Student: The target is the CUB domain of human low-density lipoprotein receptor-related protein 3: CSGKLEQHTERRGVIYSPAWPLNYPPGTNCSWYIQGDRGDMITISFRNFDVEESHQCSLDWLLLGPAAPPRQEAFRLCGSAIPPAFISARDHVWIFFHSDASSSGQAQGFRLSYIRG

The starting minibinder is: QAVRIEIERKGPGVWVWVRYRSESAETIEEAIEEAAEALSFLPEEEREKMLRNIRRALEELAAQQ

Tutor: All the structures and binding outcomes here are computational estimates, and none has been measured.

Student: The first mutation is Val18Trp, in the binder's second strand, where the valine's backbone hydrogen-bonds to that of target Ala85. What happens?

Tutor: It is predicted to weaken binding greatly, and the mutant has no reliable docked arrangement. The bulky indole probably cannot fit where the strands pair. We keep valine.

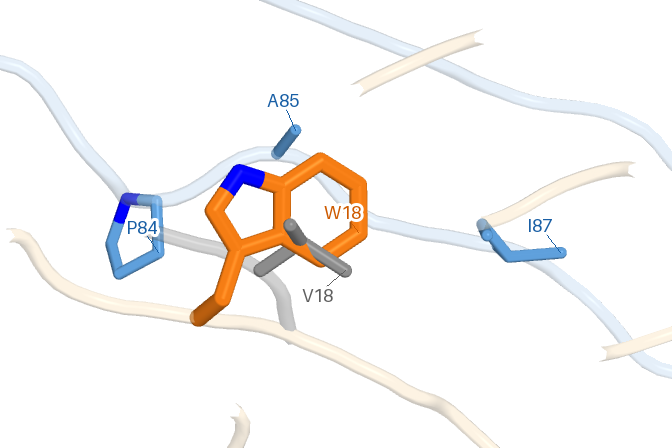
Val18Trp beside target Pro84, Ala85 and Ile87, with the old side chain in gray, the new one in orange and target residues in blue. Dashes in these pictures mark polar contacts in a single prediction; only those that persist from model to model count as bonds in the text.

Student: On the same strand, Val16 makes a backbone hydrogen bond with target Ile87. What about Val16Met?

Tutor: Predicted binding falls sharply, and the binder's placement becomes uncertain. Methionine may be too long for the space beside the paired backbones. The parent sequence stays.

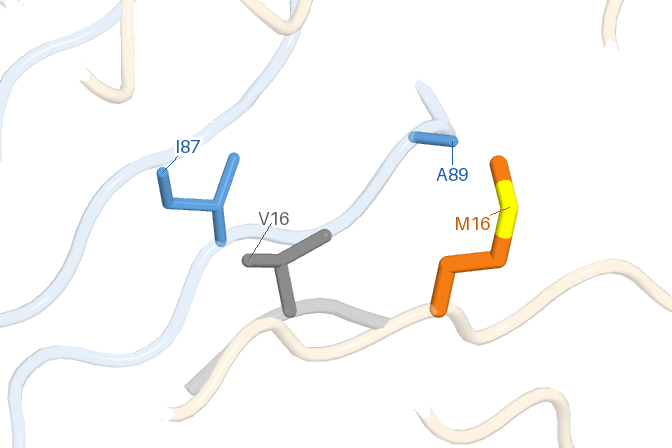
Val16Met laid onto the parent's pose, near target Ile87 and Ala89.

Student: Lys49, in the binder's second helix, lies against target Gly39 and Met41 and hydrogen-bonds to the Gly39 backbone. How does Lys49Leu fare?

Tutor: It is predicted to weaken binding substantially. Leucine still meets Met41 but loses Gly39, while binder Trp15 picks up target Gly65. Lysine's reach and hydrogen-bonding tip seem to matter, so it stays.

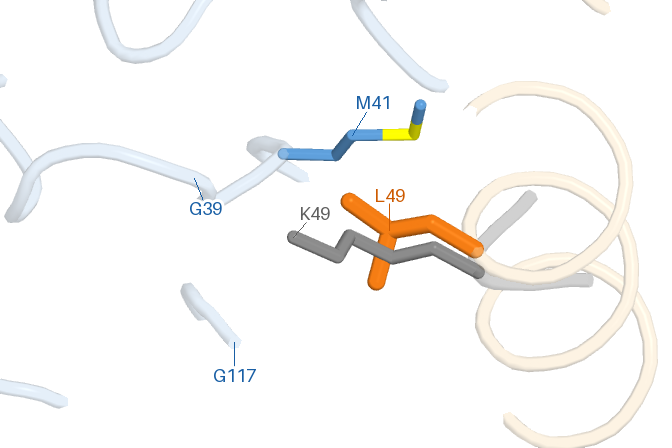
Lys49Leu with target Gly39, Met41 and Gly117.

Student: Next door, Met50 nestles against target Met41, Ile87 and Ala89. What does Met50Ser do?

Tutor: The prediction is much weaker binding, with no dependable model of the complex. A small polar serine likely leaves that hydrophobic patch uncovered. Methionine remains.

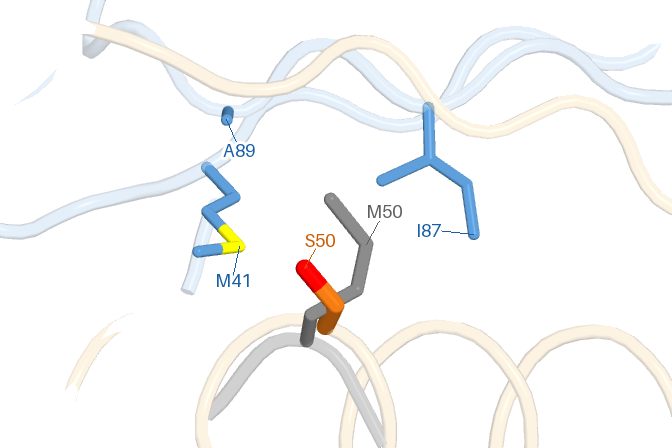
Met50Ser laid onto the parent's pose, near target Met41, Ile87 and Ala89.

Student: Farther along that helix, Ala57 only grazes target Thr43 and Ile87. And Ala57Glu?

Tutor: That is predicted to weaken binding greatly. Glutamate contacts target Thr43 and Ala85, and binder Arg56 gains a hydrogen bond to Thr43, but binder Asn53 loses its bond to the target's Gly117 backbone. A long, charged side chain may sit poorly against this uncharged surface. We keep alanine.

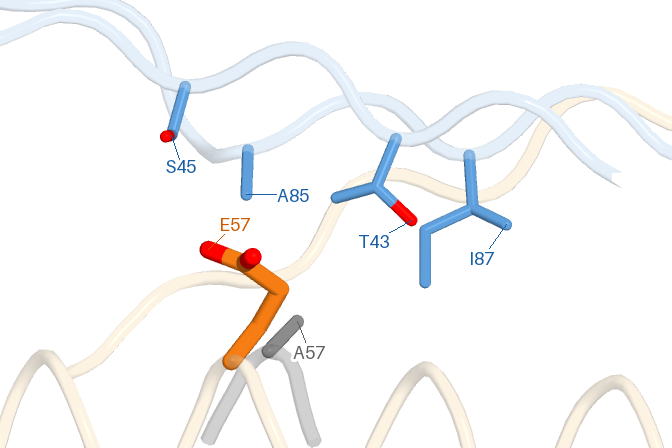
Ala57Glu with target Thr43, Ser45, Ala85 and Ile87.

Student: Leu61, near the helix's end, just brushes target Ala85. What comes of Leu61Ile?

Tutor: Predicted binding drops steeply, so leucine stays. Isoleucine makes no consistent target contact. Binder Trp15 gains target Gly65, and binder Asn53 loses its bond to target Gly117. Branching next to the backbone may disturb the helix, though the contacts hardly explain so large an effect.

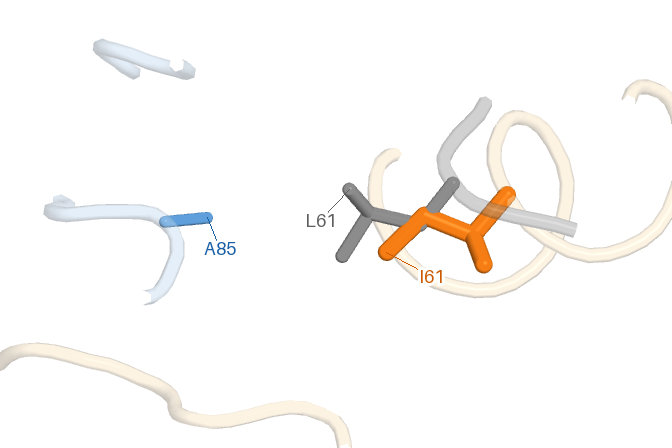
Leu61Ile beside target Ala85.

Student: Back on the second strand, Val14 shares a backbone hydrogen bond with target Ala89. What about Val14Phe?

Tutor: It is predicted to weaken binding severely, leaving the docking unresolved. The ring may crowd this end of the strand pairing. Valine is retained.

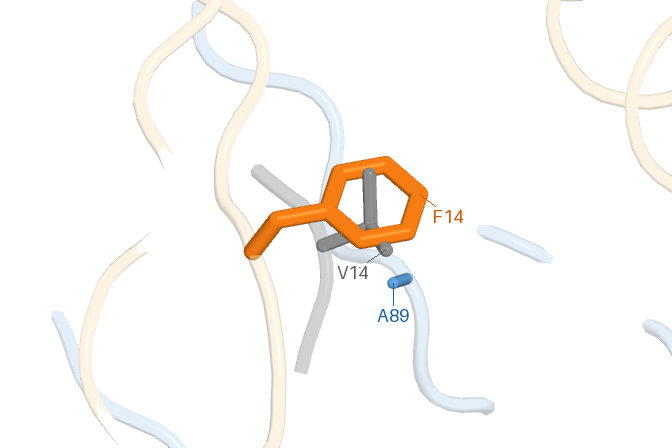
Val14Phe beside target Ala89.

Student: Gly11, in the loop between the binder's strands, makes only glancing contact with target Glu73. How does Gly11Leu do?

Tutor: Binding is predicted to be far weaker, and no trustworthy pose emerges. Glycine allows backbone angles that leucine disfavors, which this turn may need. The parent sequence is unchanged.

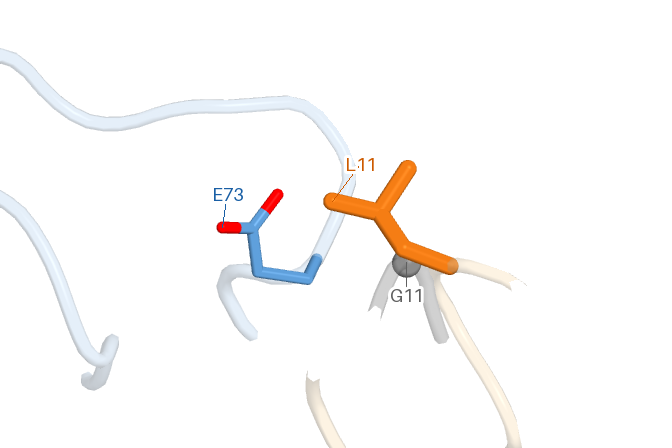
Gly11Leu beside target Glu73.

Student: Glu46, in the second helix, lightly touches target Met41 and Ala89. What happens with Glu46Tyr?

Tutor: It is predicted to weaken binding, so glutamate stays. Tyrosine rests against both residues and hydrogen-bonds to the Ala89 backbone, while binder Pro12 and Trp15 gain target Arg90 and Gly65, respectively. However, binder Asn53 loses its bond to target Gly117. The ring may shift the helix, though the added contacts leave the cause unclear.

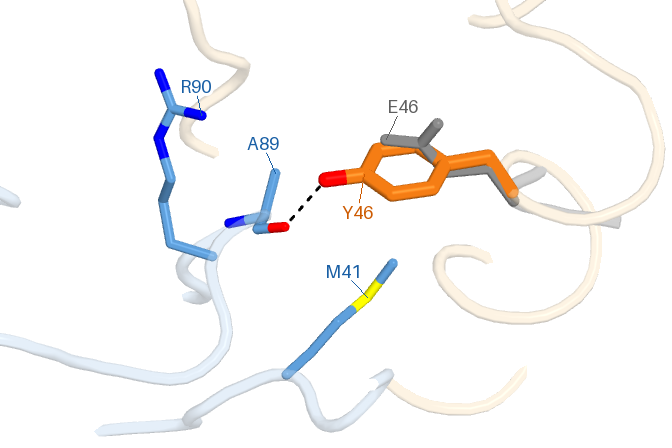
Glu46Tyr with target Met41, Ala89 and Arg90.

Student: Lys10, on the first strand, lies along target Glu73 and Phe75 and hydrogen-bonds to the backbone of target Ala74. What about Lys10Arg?

Tutor: This is predicted to strengthen binding. Arginine keeps those contacts and adds hydrogen bonds to the backbone of target Gln72 and Glu73. Its broad guanidinium group probably suits the exposed carbonyls of that loop. This mutant becomes the parent sequence.

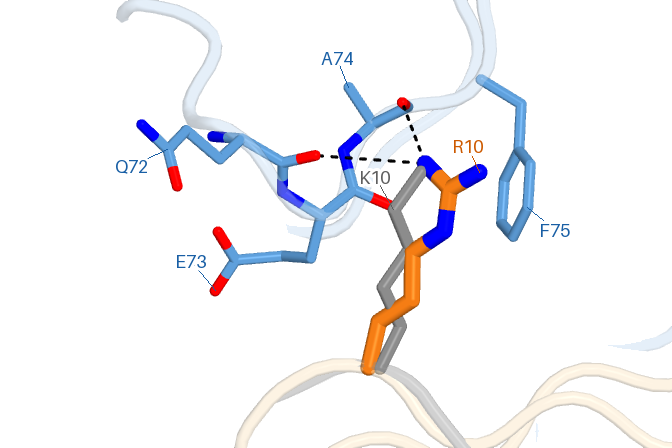
Lys10Arg with target Gln72, Glu73, Ala74 and Phe75.

Student: In this parent, second-strand Trp15 contacts target Gly65, Pro66, Phe75, Phe86 and Ser88. What does Trp15Tyr do?

Tutor: It is predicted to strengthen binding greatly. Tyrosine keeps Phe75, Phe86 and Ser88 but gives up Gly65 and Pro66. The smaller ring may settle more comfortably against the phenylalanines, although the contacts alone do not account for the gain. Tyr15 joins Arg10 in the parent sequence.

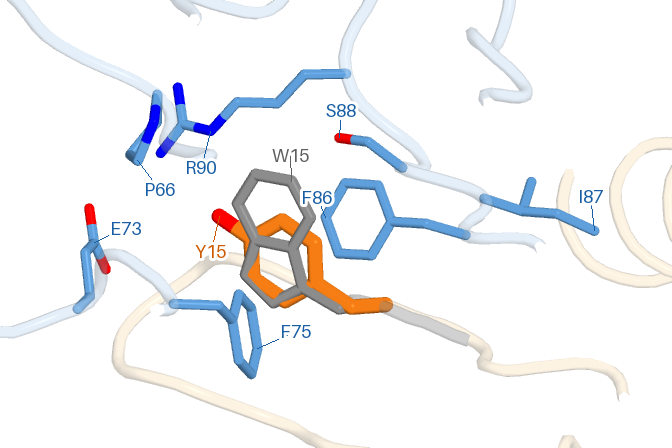
Trp15Tyr with target Pro66, Glu73, Phe75, Phe86, Ile87, Ser88 and Arg90.

Student: Binder Val16 still pairs through its backbone with target Ile87. How does Val16Ala compare?

Tutor: Predicted binding is essentially unchanged. Alanine preserves the hydrogen bond and also rests against Ile87. Taken with the methionine result, this suggests that the position needs a compact side chain. Valine stays.

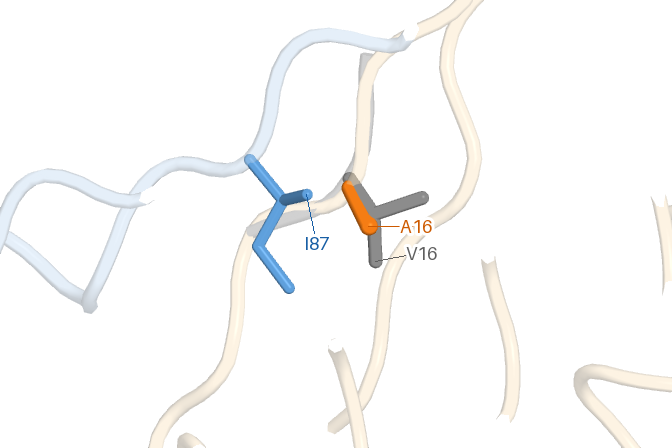
Val16Ala beside target Ile87.

Student: Binder Tyr15 sits against target Phe75, Phe86 and Ser88. What about Tyr15Thr?

Tutor: That is predicted to weaken binding greatly. Threonine reaches the phenylalanines but not Ser88, and binder Asn53 gains target Met41 while losing its bond to target Gly117. Threonine seems too small and tryptophan perhaps too large, so we keep tyrosine.

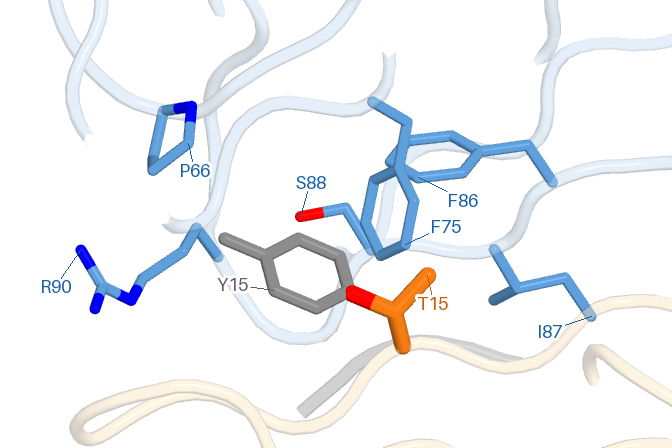
Tyr15Thr with target Pro66, Phe75, Phe86, Ile87, Ser88 and Arg90.

Student: Binder Leu61 still only skims target Ala85. What happens with Leu61Gln?

Tutor: It makes little difference to predicted binding. Glutamine touches Ala85 just as lightly, and binder Arg19 gains a hydrogen bond to the backbone of target Ile82. Like leucine, glutamine suits a helix and is unbranched next to the backbone, so shape may matter more here than hydrophobicity. Leucine stays.

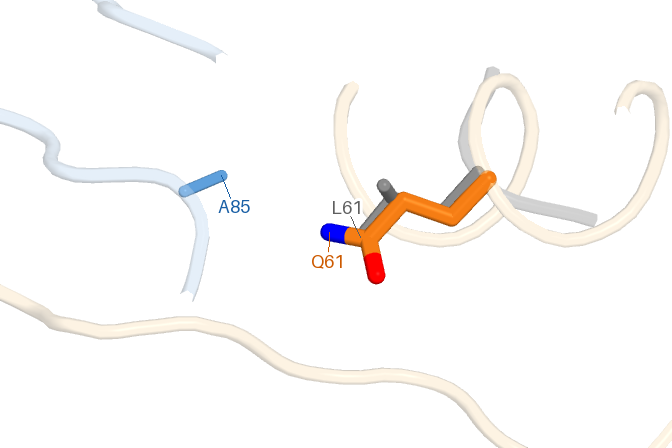
Leu61Gln beside target Ala85.

Student: Glu8, on the binder's first strand, leans on target Phe75. And Glu8Val?

Tutor: Binding is predicted to stay about the same. Valine also meets Phe75, suggesting that the contact depends on side-chain carbons more than on charge. The parent sequence keeps glutamate.

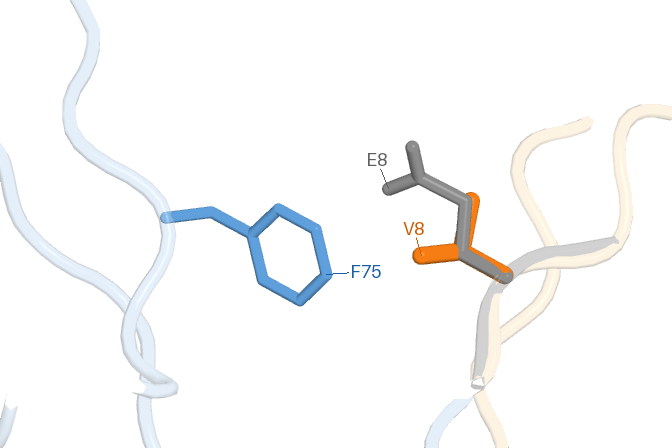
Glu8Val beside target Phe75.

Student: Binder Ala57 now sits at the fringe of target Thr43, Ala85 and Ile87. What does Ala57Thr do?

Tutor: The predicted binding hardly moves. Threonine makes firmer contact with Thr43, while binder Arg56 hydrogen-bonds to Thr43 and no longer lies near the like charge of target Arg11. A small neutral residue apparently fits where glutamate does not. Alanine is retained.

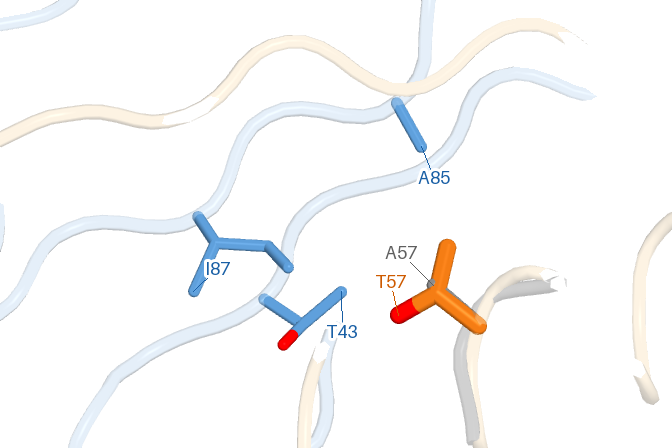
Ala57Thr with target Thr43, Ala85 and Ile87.

Student: Which design comes out best overall?

Tutor: The one carrying Lys10Arg and Trp15Tyr, which has a confidently modelled interface and is predicted to bind much more strongly than the start: QAVRIEIERRGPGVYVWVRYRSESAETIEEAIEEAAEALSFLPEEEREKMLRNIRRALEELAAQQ

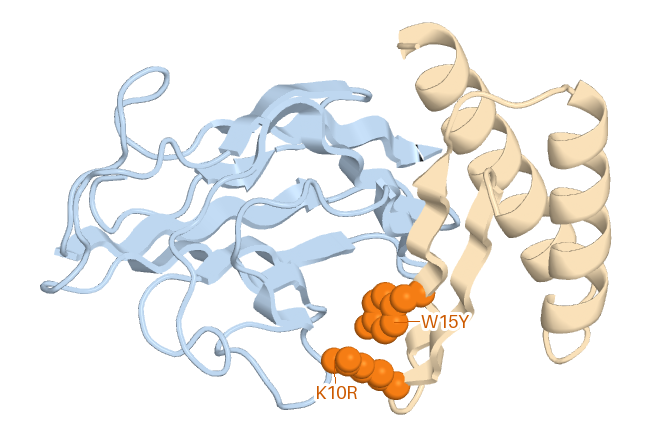
The final complex, with the target in pale blue, the binder in pale orange and the Arg10 and Tyr15 side chains as orange spheres.

Student: So what does this target want from a binder?

Tutor: The predictions favor a strand that pairs its backbone with target Ala85, Ile87 and Ala89, with compact side chains at binder positions 18, 16 and 14. Between those positions, binder Tyr15 and Trp17 cover target Phe75 and Phe86, and tyrosine is preferred to tryptophan or threonine at 15. Arginine at binder position 10 supplies hydrogen bonds to the backbone of target Glu73 and Ala74.

On the helix, the predictions favor hydrophobic Met50 against target Met41, Ile87 and Ala89, and Lys49 reaching the backbone of target Gly39. Binder Asn53's bond to target Gly117 looks worth preserving, since several mutants with weaker predicted binding lose it. Binder Ile54 against target Ile87 and the salt bridge from binder Glu60 to target Arg12 also persist, though neither position is tested.

Binder position 8 tolerates valine, 57 threonine and 61 glutamine. The predictions argue against bulk at the strand-pairing positions, leucine in place of Gly11, tyrosine at 46, glutamate at 57 and isoleucine at 61, and they suggest that extra contacts alone are a poor guide to a better design.